User: The target is ribosomal silencing factor RsfS from Erysipelotrichaceae: MSELLDVIVKAIDDRLGEEITVLDFKNQHPFYDYFVIATALNHRMAKSIIDQVEEKVIACGGQIRAIDGNSDSDWQLIDCFEVVVHIFVGSERQVYQLERLWGDLPRIEVQV

The starting design is an antibody Fv: VH: QVQLVQSGAEVKKPGASVKVSCKGSGYSLTFFYIHWVRQAPGQRLEWIGEILPGKRTTKYNQKFKGRVTLTVDISASTAYMELSSLRSEDTAVYYCARSSVISSAEGMGIWGQGTLVTVSS VL: DVVMTQSPLSLPVTPGEPASISCRSSQSLQDPKGRNDLNWYLQKPGQSPQLLIYGASYRASGVPDRFSGSGSGTDFTLKISRVEAEDVGVYYCMQVLQIPYTFGQGTKVEIK

Predicted complex (target, then binder):
């Protein structure tokens, strides 16, 4: 795989992330190409997703700028520079509705 | 329109604490970093720290570690900065500012009006 | 801490003429993807700072195109192609690569 987005989406899916949504920021922002938003069933699964994303990003030559959130947080953020990943635990995705902040952006259909 | 409105000026004695409020309007503070920056008279701007309200994560300038606490009340859409063990050199205008949900790399686009804190005997 | 050094510290200008402000960092502000974590702010007399430039060269929303930023690594420049009376105030560069985030000393721009 030669594209960071595909690596990240696959890592999330491999660890049973749900409702994977990709927002297309290309031509909208100079720093970011994609935001990836997914739901984890519980905190244990969220940690598994985050660890896998970090591992696979590094393995493909990508880099992690920051991970924001602790193991008890219902919302985790992984900044992989041009791709930023948001993981929500359980129903917190519906409470926050992060993707509504950018409701006008194109969605990308993901194959997993 | 998105605004940050801060609490009013404060006069404090050395050794006291001050708590400055920063109320956001327009959208919830949940998704945006809130930074605190101060400016002593005739001095450059100085970054104090940041909080991401939805994650309850904070980062502090080491210069203030142990004396500053950043908190938020999401239901009130208000962020707080508390600075303890005040000294005369803490006299400054204190600002809150908002940046993007991701990082400060996009800059602080929305600023409060500032709160003058004066520490004098 | 990353030390930010501005020059000049005082810049008297004639309206209609160009202005140029230099900012140097004690270490490179370039991240692995080639982004420069350098912002510019203007503090007009009696006002809060306002964002002009982020990422060294991207104008913030609503900022006139007479403002431009350039540079990379350790050397950055803010240019005003044609100074107007409303441009007076103190200009600050700020690095946002690593905490603590730090500002330059400021450059006071004033009309002759």
């Amino acid at each position: 795989m030669s594209e960071l987005l595909d690596v990240i989406v696959k890592a999330i899916d491999d660890r049973l992330g749900e409702e994977i949504t990709v927002l297309d920021f290309k031509n909208q922002h100079p720093f970011y190409d994609y935001f990836v938003i997914a739901t984890a069933l519980n905190h244990r699964m969220a940690k598994s997703i985050i660890d896998q994303v970090e591992e696979k990003v590094i393995a493909c030559g990508g880099q992690i700028r920051a991970i924001d959130g602790n193991s008890d947080s219902d919302w985790q953020l992984i900044d992989c520079f041009e791709v930023v990943v948001h993981i929500f635990v359980g129903s917190e995705r519906q409470v926050y509705q992060l993707e509504r902040l950018w409701g006008d952006l194109p969605r990308i259909e993901v194959q997993v | 329109q998105v605004q940050l409105v801060q609490s009013g000026a404060e006069v404090k004695k050395p050794g006291a604490s001050v708590k400055v409020s920063c109320k956001g309007s327009g959208y919830s503070l949940t998704f945006f970093y809130i930074h605190w920056v101060r400016q002593a008279p005739g001095q450059r701007l100085e970054w104090i720290g940041e909080i991401l309200p939805g994650k309850r994560t904070t980062k502090y300038n080491q210069k203030f570690k142990g004396r500053v606490t950043l908190t938020v009340d999401i239901s009130a859409s208000t962020a707080y900065m508390e600075l303890s063990s005040l000294r005369s050199e803490d006299t400054a205008v204190y600002y809150c500012a908002r940046s993007s949900v991701i990082s400060s790399a996009e800059g602080m686009g929305i600023w409060g009006q500032g709160t003058l804190v004066t520490v004098s005997s | 801490d990353v030390v930010m050094t501005q020059s000049p510290l005082s810049l008297p200008v004639t309206p209609g003429e160009p202005a140029s402000i230099s900012c140097r960092s004690s270490q490179s502000l370039q991240d692995p993807k080639g982004r420069n974590d350098l912002n510019w702010y203007l503090q007009k007399p009696g006002q809060s700072p306002q964002l002009l430039i982020y990422g060294a060269s991207y104008r913030a929303s609503g900022v006139p195109d007479r403002f431009s930023g350039s540079g990379s690594g350790t050397d950055f420049t803010l240019k005003i192609s044609r100074v107007e009376a409303e441009d007076v105030g103190v200009y600050y560069c700020m690095q946002v690569l690593q905490i603590p985030y730090t500002f330059g000393q400021g450059t006071k721009v004033e009309i002759k």

How does it sit on the target?

Advisor: VH meets target Asp68 and a hydrophobic patch of Trp75, Tyr96, Leu98 and Leu101, while its CDR-H3 reaches target His29 and Phe35. VL covers target Pro30, Phe31 and Phe81 and forms salt bridges to Arg65 and Glu82. Numbering is sequential along each chain. Nothing here has been assayed: all structures and effects on binding are computed.

User: What does VH Phe31Asp + VL Arg35Ser + VL Tyr54Arg do?

Advisor: VH Phe31 lies in the hydrophobic patch, VL Arg35 against target Phe31 and Phe81, and VL Tyr54 against target Pro30 and Phe31. The variant is predicted to bind far more weakly, so the start remains the template, the best design so far. No reliable pose emerges. Putting a charge in the hydrophobic patch is plausibly costly, but the trial cannot separate the replacements.

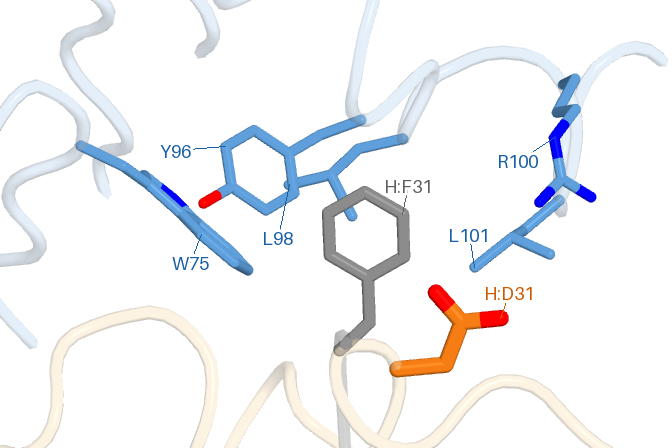
VH Phe31Asp near target Trp75, Tyr96, Leu98 and Leu101, with the old side chain gray, the new one orange and target residues blue. Only one of the repeated predictions is pictured each time, with dashes for its possible hydrogen bonds; only those that persist from model to model count as bonds in the text.

User: And VL Asp37Tyr?

Advisor: The aspartate forms a salt bridge with target Arg65. Predicted binding is about the same, and the template stays. Tyrosine rests against target Phe31, Arg65 and Phe81, so added packing may roughly repay the lost charge pair.

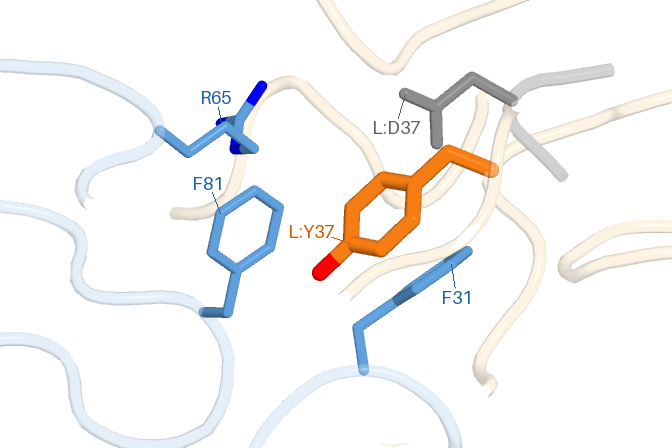
VL Asp37Tyr with target Phe31, Arg65 and Phe81.

User: What about VL Pro32Phe?

Advisor: This proline touches target Gln63 and Phe81. The replacement comes out level in the prediction and is not kept. Phenylalanine retains those neighbors and adds target Gly62, apparently to little benefit.

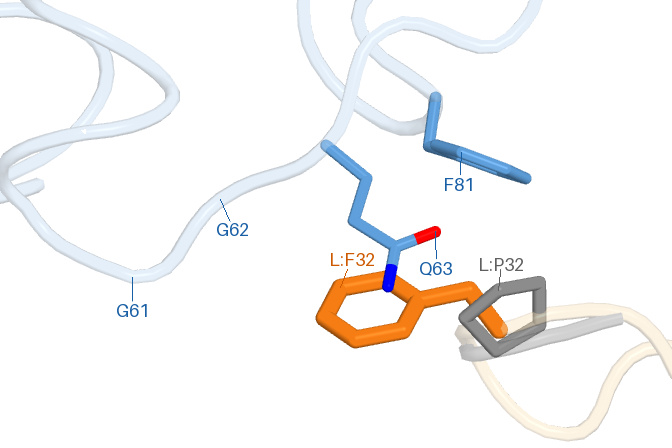
VL Pro32Phe beside target Gly62, Gln63 and Phe81.

User: How does VL Val96Ile fare?

Advisor: This CDR-L3 valine has no persistent contact with the target. The variant is predicted to bind more weakly and is dropped. Its pose is too uncertain for contacts to explain why.

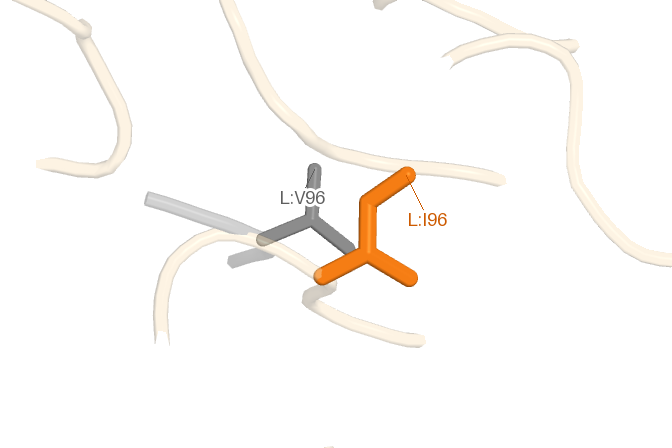
VL Val96Ile, with no target residue close enough to draw.

User: What happens with VH Ser28Asn + VH Phe31Leu + VH Lys55Val?

Advisor: VH Ser28 has no steady partner, VH Phe31 occupies the hydrophobic patch, and VH Lys55 lies along target Asp68, Trp75, Gln76 and Leu77. This combination comes out ahead in the prediction and becomes the template.

Asparagine grazes target Tyr96, leucine keeps target Trp75, Tyr96 and Leu101, and valine keeps target Asp68 and Trp75. Target Asp68 also exchanges a hydrogen bond from VH Thr57 for a salt bridge with VH Lys59. Smaller hydrophobic side chains may settle more comfortably around Trp75, though no single replacement can take the credit.

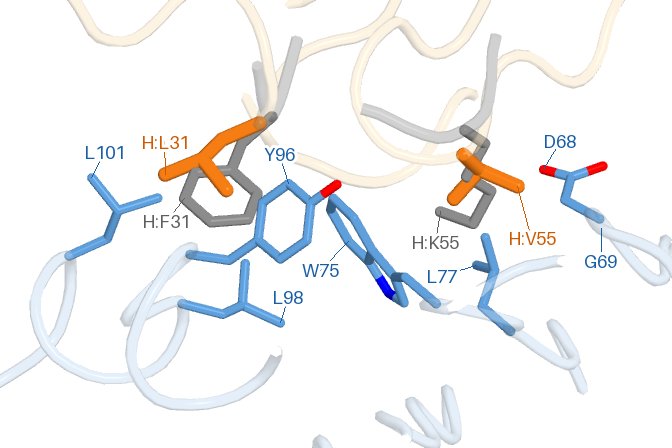
VH Phe31Leu and VH Lys55Val with target Asp68, Trp75, Tyr96 and Leu101.

User: And VH Phe32Leu?

Advisor: The phenylalanine, in CDR-H1, leans on target Leu101. The variant falls far behind in the prediction. Leucine makes no lasting target contact, suggesting that the ring is needed to reach Leu101 or to brace its own loop.

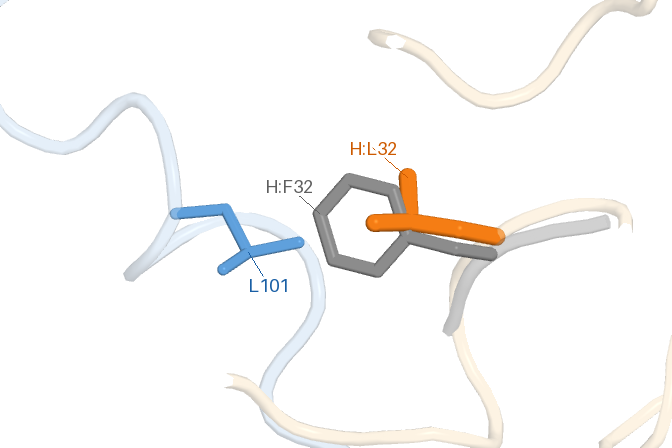
VH Phe32Leu near target Leu101.

User: What does VH Gly54Gln do?

Advisor: The backbone of this CDR-H2 glycine hydrogen bonds to target Tyr96. With glutamine, the design is predicted to bind far more weakly. There is no dependable pose to inspect, but a side chain might crowd the site or disfavor a backbone shape that glycine adopts easily.

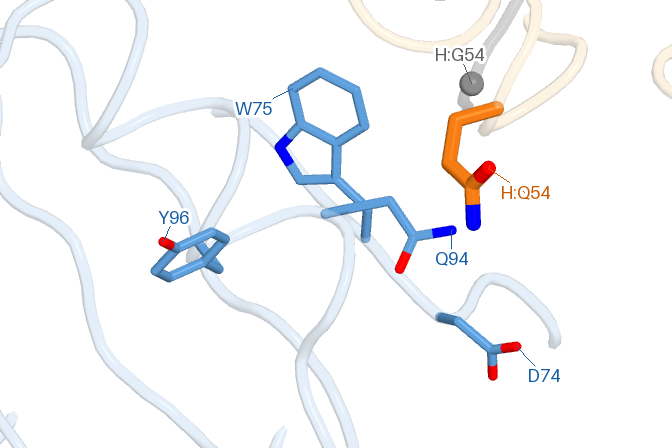
VH Gly54Gln with target Asp74, Trp75, Gln94 and Tyr96.

User: How about VH Leu52Met + VH Thr57Leu + VL Asp31Phe?

Advisor: VH Leu52 brushes target Asp68 and Leu77, VH Thr57 touches target Asp68 and hydrogen bonds to the Gly69 backbone, and VL Asp31 meets target Phe81. The prediction is essentially unchanged, so the template stands.

Methionine reaches target Trp75, leucine touches Asp68 without the Gly69 bond, and phenylalanine stays on Phe81. VH Gly54 loses its bond to target Tyr96, while VH Val55 and Arg56 gain hydrogen bonds to target Ser73 and Asp72. Gains and losses seem to cancel.

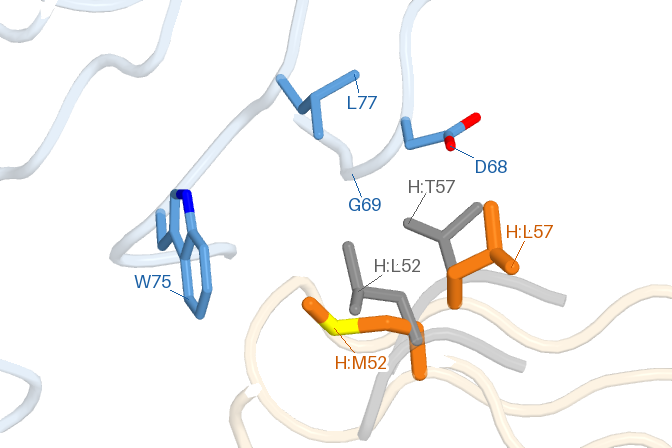
VH Thr57Leu and VH Leu52Met with target Asp68, Gly69, Trp75 and Leu77.

User: And VH Gly54Phe + VH Gly107Ala + VL Arg35Tyr?

Advisor: VH Gly54 bonds to target Tyr96, VH Gly107 has no regular contact, and VL Arg35 lies against target Phe31 and hydrogen bonds to its backbone. The set comes out behind in the prediction.

The pose shifts, with phenylalanine on target Trp75, alanine on target Phe31 and tyrosine on target Pro30 and Phe31. VH Leu31 leaves target Tyr96, and VH Glu106 loses its hydrogen bond to target His29. Removing VH Gly54 is again a suspect, though this trial does not isolate it.

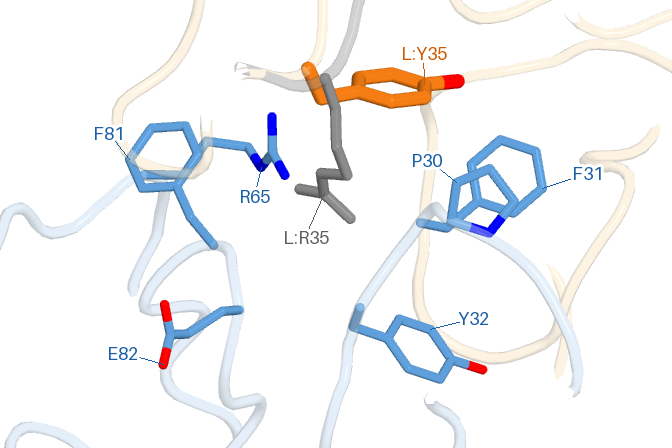
VL Arg35Tyr among target Pro30, Phe31, Tyr32 and Phe81.

User: What about VH Ala105Pro?

Advisor: This CDR-H3 alanine sits against target Phe31. The variant is predicted to bind more weakly. Proline only skims target Tyr32, and although VH Ser104 gains a hydrogen bond there, the bond from VH Glu106 to target His29 disappears. Proline's constrained backbone probably reshapes the loop.

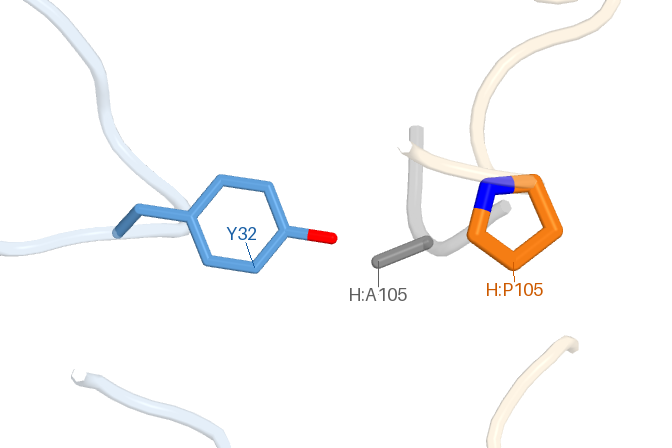
VH Ala105Pro near target Tyr32, with the old binder laid onto the new pose.

User: What does VL Asp37Tyr do on the current template?

Advisor: The aspartate still pairs with target Arg65. This time the variant is predicted to bind more tightly, and it becomes the template.

Tyrosine again contacts target Phe31, Arg65 and Phe81, but now also hydrogen bonds to the Phe31 backbone, a role VL Arg35 gives up. VH Leu52 also settles against target Trp75. A ring with a hydroxyl plausibly suits this aromatic surface with its accessible backbone. The earlier VH replacements may allow a better placement, which would explain why the same replacement fares differently on different templates.

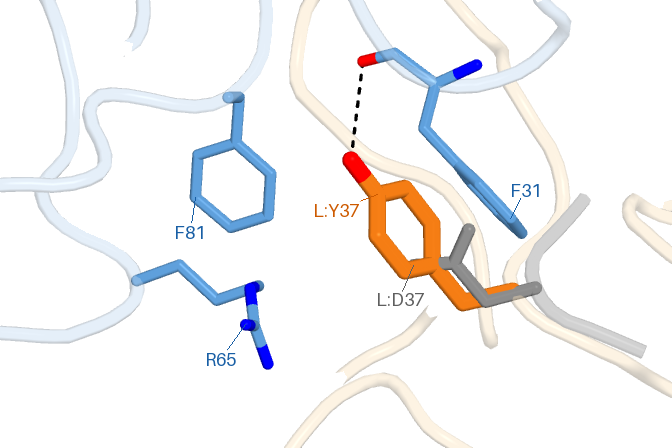
VL Asp37Tyr beside target Phe31, Arg65 and Phe81.

User: How does VH Thr57Ser + VH Ala105Lys + VL Pro32Phe fare?

Advisor: VH Thr57 touches target Gly69 and bonds to its backbone, VH Ala105 now just brushes target Phe31 and Arg65, and VL Pro32 meets target Gln63 and Phe81. In the prediction, the combination comes out behind.

Serine keeps the Gly69 bond and adds one to target Asp68, lysine makes only glancing contacts, and phenylalanine loses target Phe81. VH Leu52 and Val101 both leave target Trp75. That lost packing may outweigh the extra hydrogen bond, but which replacement causes it is unclear.

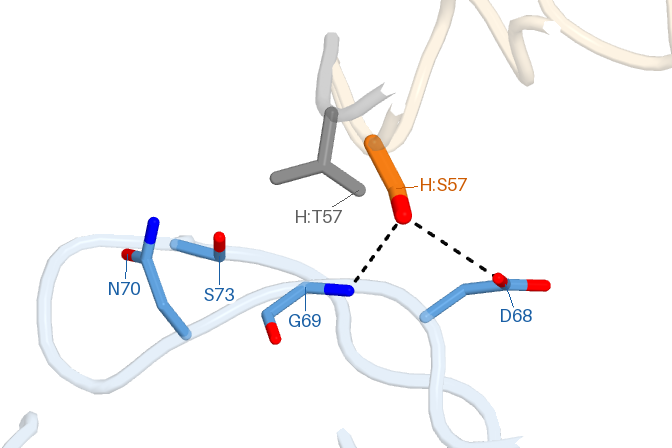
VH Thr57Ser with target Asp68, Gly69, Asn70 and Ser73.

User: And VH Thr30Asn?

Advisor: The threonine rests on target Tyr96. Predicted binding hardly moves, and the template is retained. Asparagine touches the same ring, so either small polar side chain seems adequate.

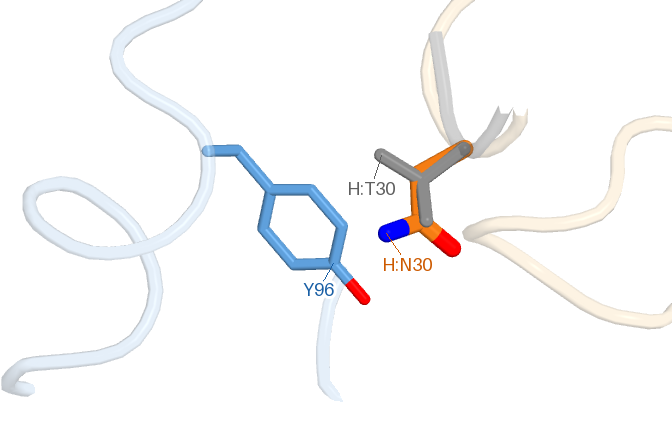
VH Thr30Asn beside target Tyr96.

User: What does VH Ala105Lys do alone?

Advisor: The alanine has only light contact with target Phe31 and Arg65. The variant comes out about even in the prediction and is not adopted. Lysine lies along target Phe31, Tyr32 and Arg65, forms a salt bridge with Asp79 and bonds to the Phe81 backbone. However, its charge sits near the positive Arg65, which loses a hydrogen bond from VH Ser104. Those costs may offset the new contacts.

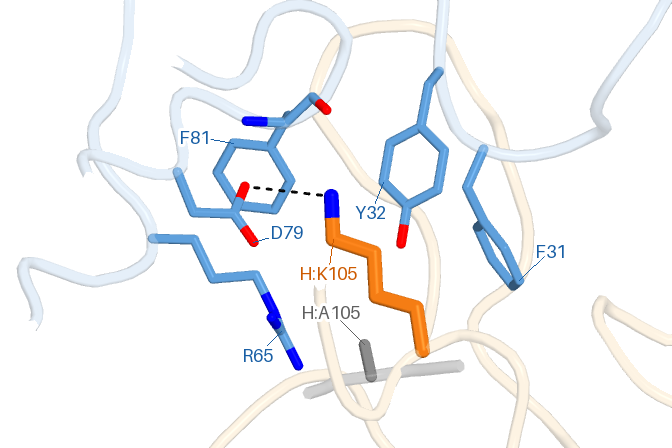
VH Ala105Lys with target Phe31, Tyr32, Arg65, Asp79 and Phe81.

User: What about VH Val55His?

Advisor: The valine nestles against target Asp68 and Trp75. With histidine, the design is predicted to bind more weakly. The ring keeps those contacts, adds target Gln76 and hydrogen bonds to the Trp75 backbone, while VH Ser104 loses its bond to target Arg65. A larger, more polar residue may be accommodated only at a cost elsewhere.

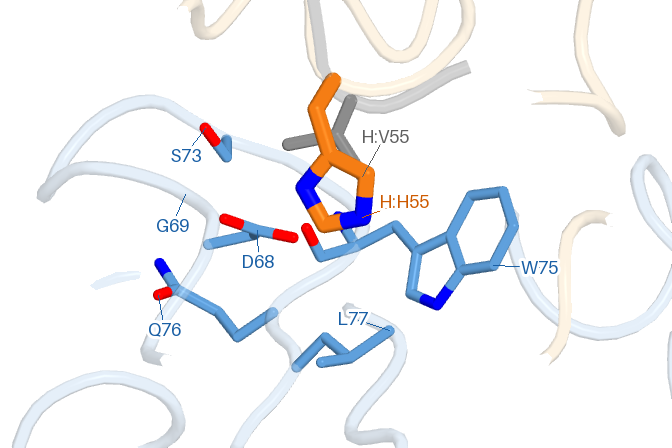
VH Val55His near target Asp68, Trp75 and Gln76.

User: And VH Thr57Leu alone?

Advisor: The threonine contacts target Gly69 and hydrogen bonds to its backbone. The prediction puts this variant far behind. Leucine touches target Asp68 and Gly69 but has no hydroxyl for that bond. In CDR-H3, VH Val101 loses target Trp75 and Leu98, and VH Ile102 loses target Tyr32. These losses probably act together. The same replacement is tolerated in the earlier combination, so its companions or that older template may compensate.

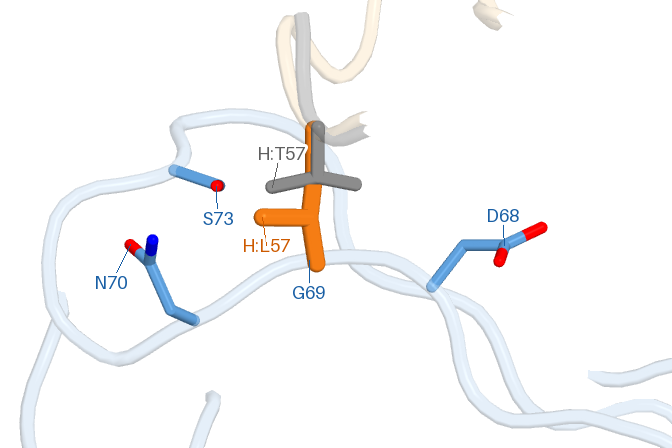
VH Thr57Leu with target Asp68, Gly69, Asn70 and Ser73.

User: How does VH Val55Gln fare?

Advisor: Valine again starts against target Asp68 and Trp75. The variant is predicted to bind more weakly. Glutamine hydrogen bonds to the backbones of both, but VH Val101 slips off target Trp75 and VH Ile102 off target Tyr32. As with histidine, new local bonds do not seem to repay the disturbance from a longer polar side chain.

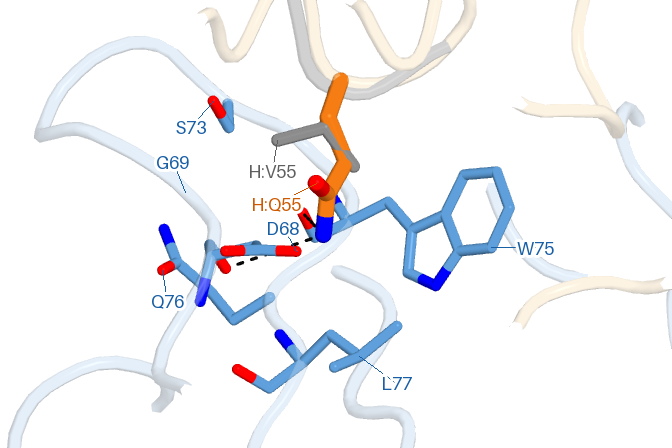
VH Val55Gln near target Asp68, Trp75 and Leu77.

User: Which design is best overall?

Advisor: It carries VH Ser28Asn + VH Phe31Leu + VH Lys55Val + VL Asp37Tyr and is predicted to bind far more tightly than the start, with moderate confidence in the modelled interface.

Its sequence is: VH: QVQLVQSGAEVKKPGASVKVSCKGSGYNLTLFYIHWVRQAPGQRLEWIGEILPGVRTTKYNQKFKGRVTLTVDISASTAYMELSSLRSEDTAVYYCARSSVISSAEGMGIWGQGTLVTVSS VL: DVVMTQSPLSLPVTPGEPASISCRSSQSLQDPKGRNYLNWYLQKPGQSPQLLIYGASYRASGVPDRFSGSGSGTDFTLKISRVEAEDVGVYYCMQVLQIPYTFGQGTKVEIK

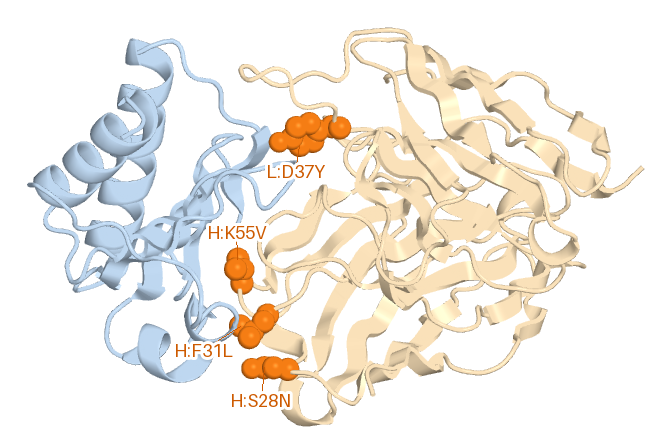
The final complex, with the target pale blue, the binder pale orange and side chains that differ from the start as orange spheres.

User: What does this target want from a binder?

Advisor: The predictions favor hydrophobic cover for the patch around target Trp75, Tyr96 and Leu101, supplied by VH Leu31, Leu52 and Val101, with VH Ile102 on nearby target Phe35 and Trp102. They prefer phenylalanine to leucine at VH 32. In CDR-H2, they favor glycine at VH 54, compact nonpolar valine at VH 55, and threonine at VH 57 bonding to the target Gly69 backbone, while VH Tyr33 and Lys59 engage target Asp68.

Around target Phe31, Arg65 and Phe81, they favor tyrosine at VL 37, at least alongside the retained VH replacements. VH 30 tolerates asparagine, VH 105 lysine and VL 32 phenylalanine when each is tried alone, without predicted gain.

The predictions argue against a bulky residue at VH 54, larger polar residues at VH 55, leucine alone at VH 57, proline at VH 105 and isoleucine at VL 96, and more tentatively against swapping interface aromatics for charges. Extra hydrogen bonds tend not to help when they come with lost packing on target Trp75.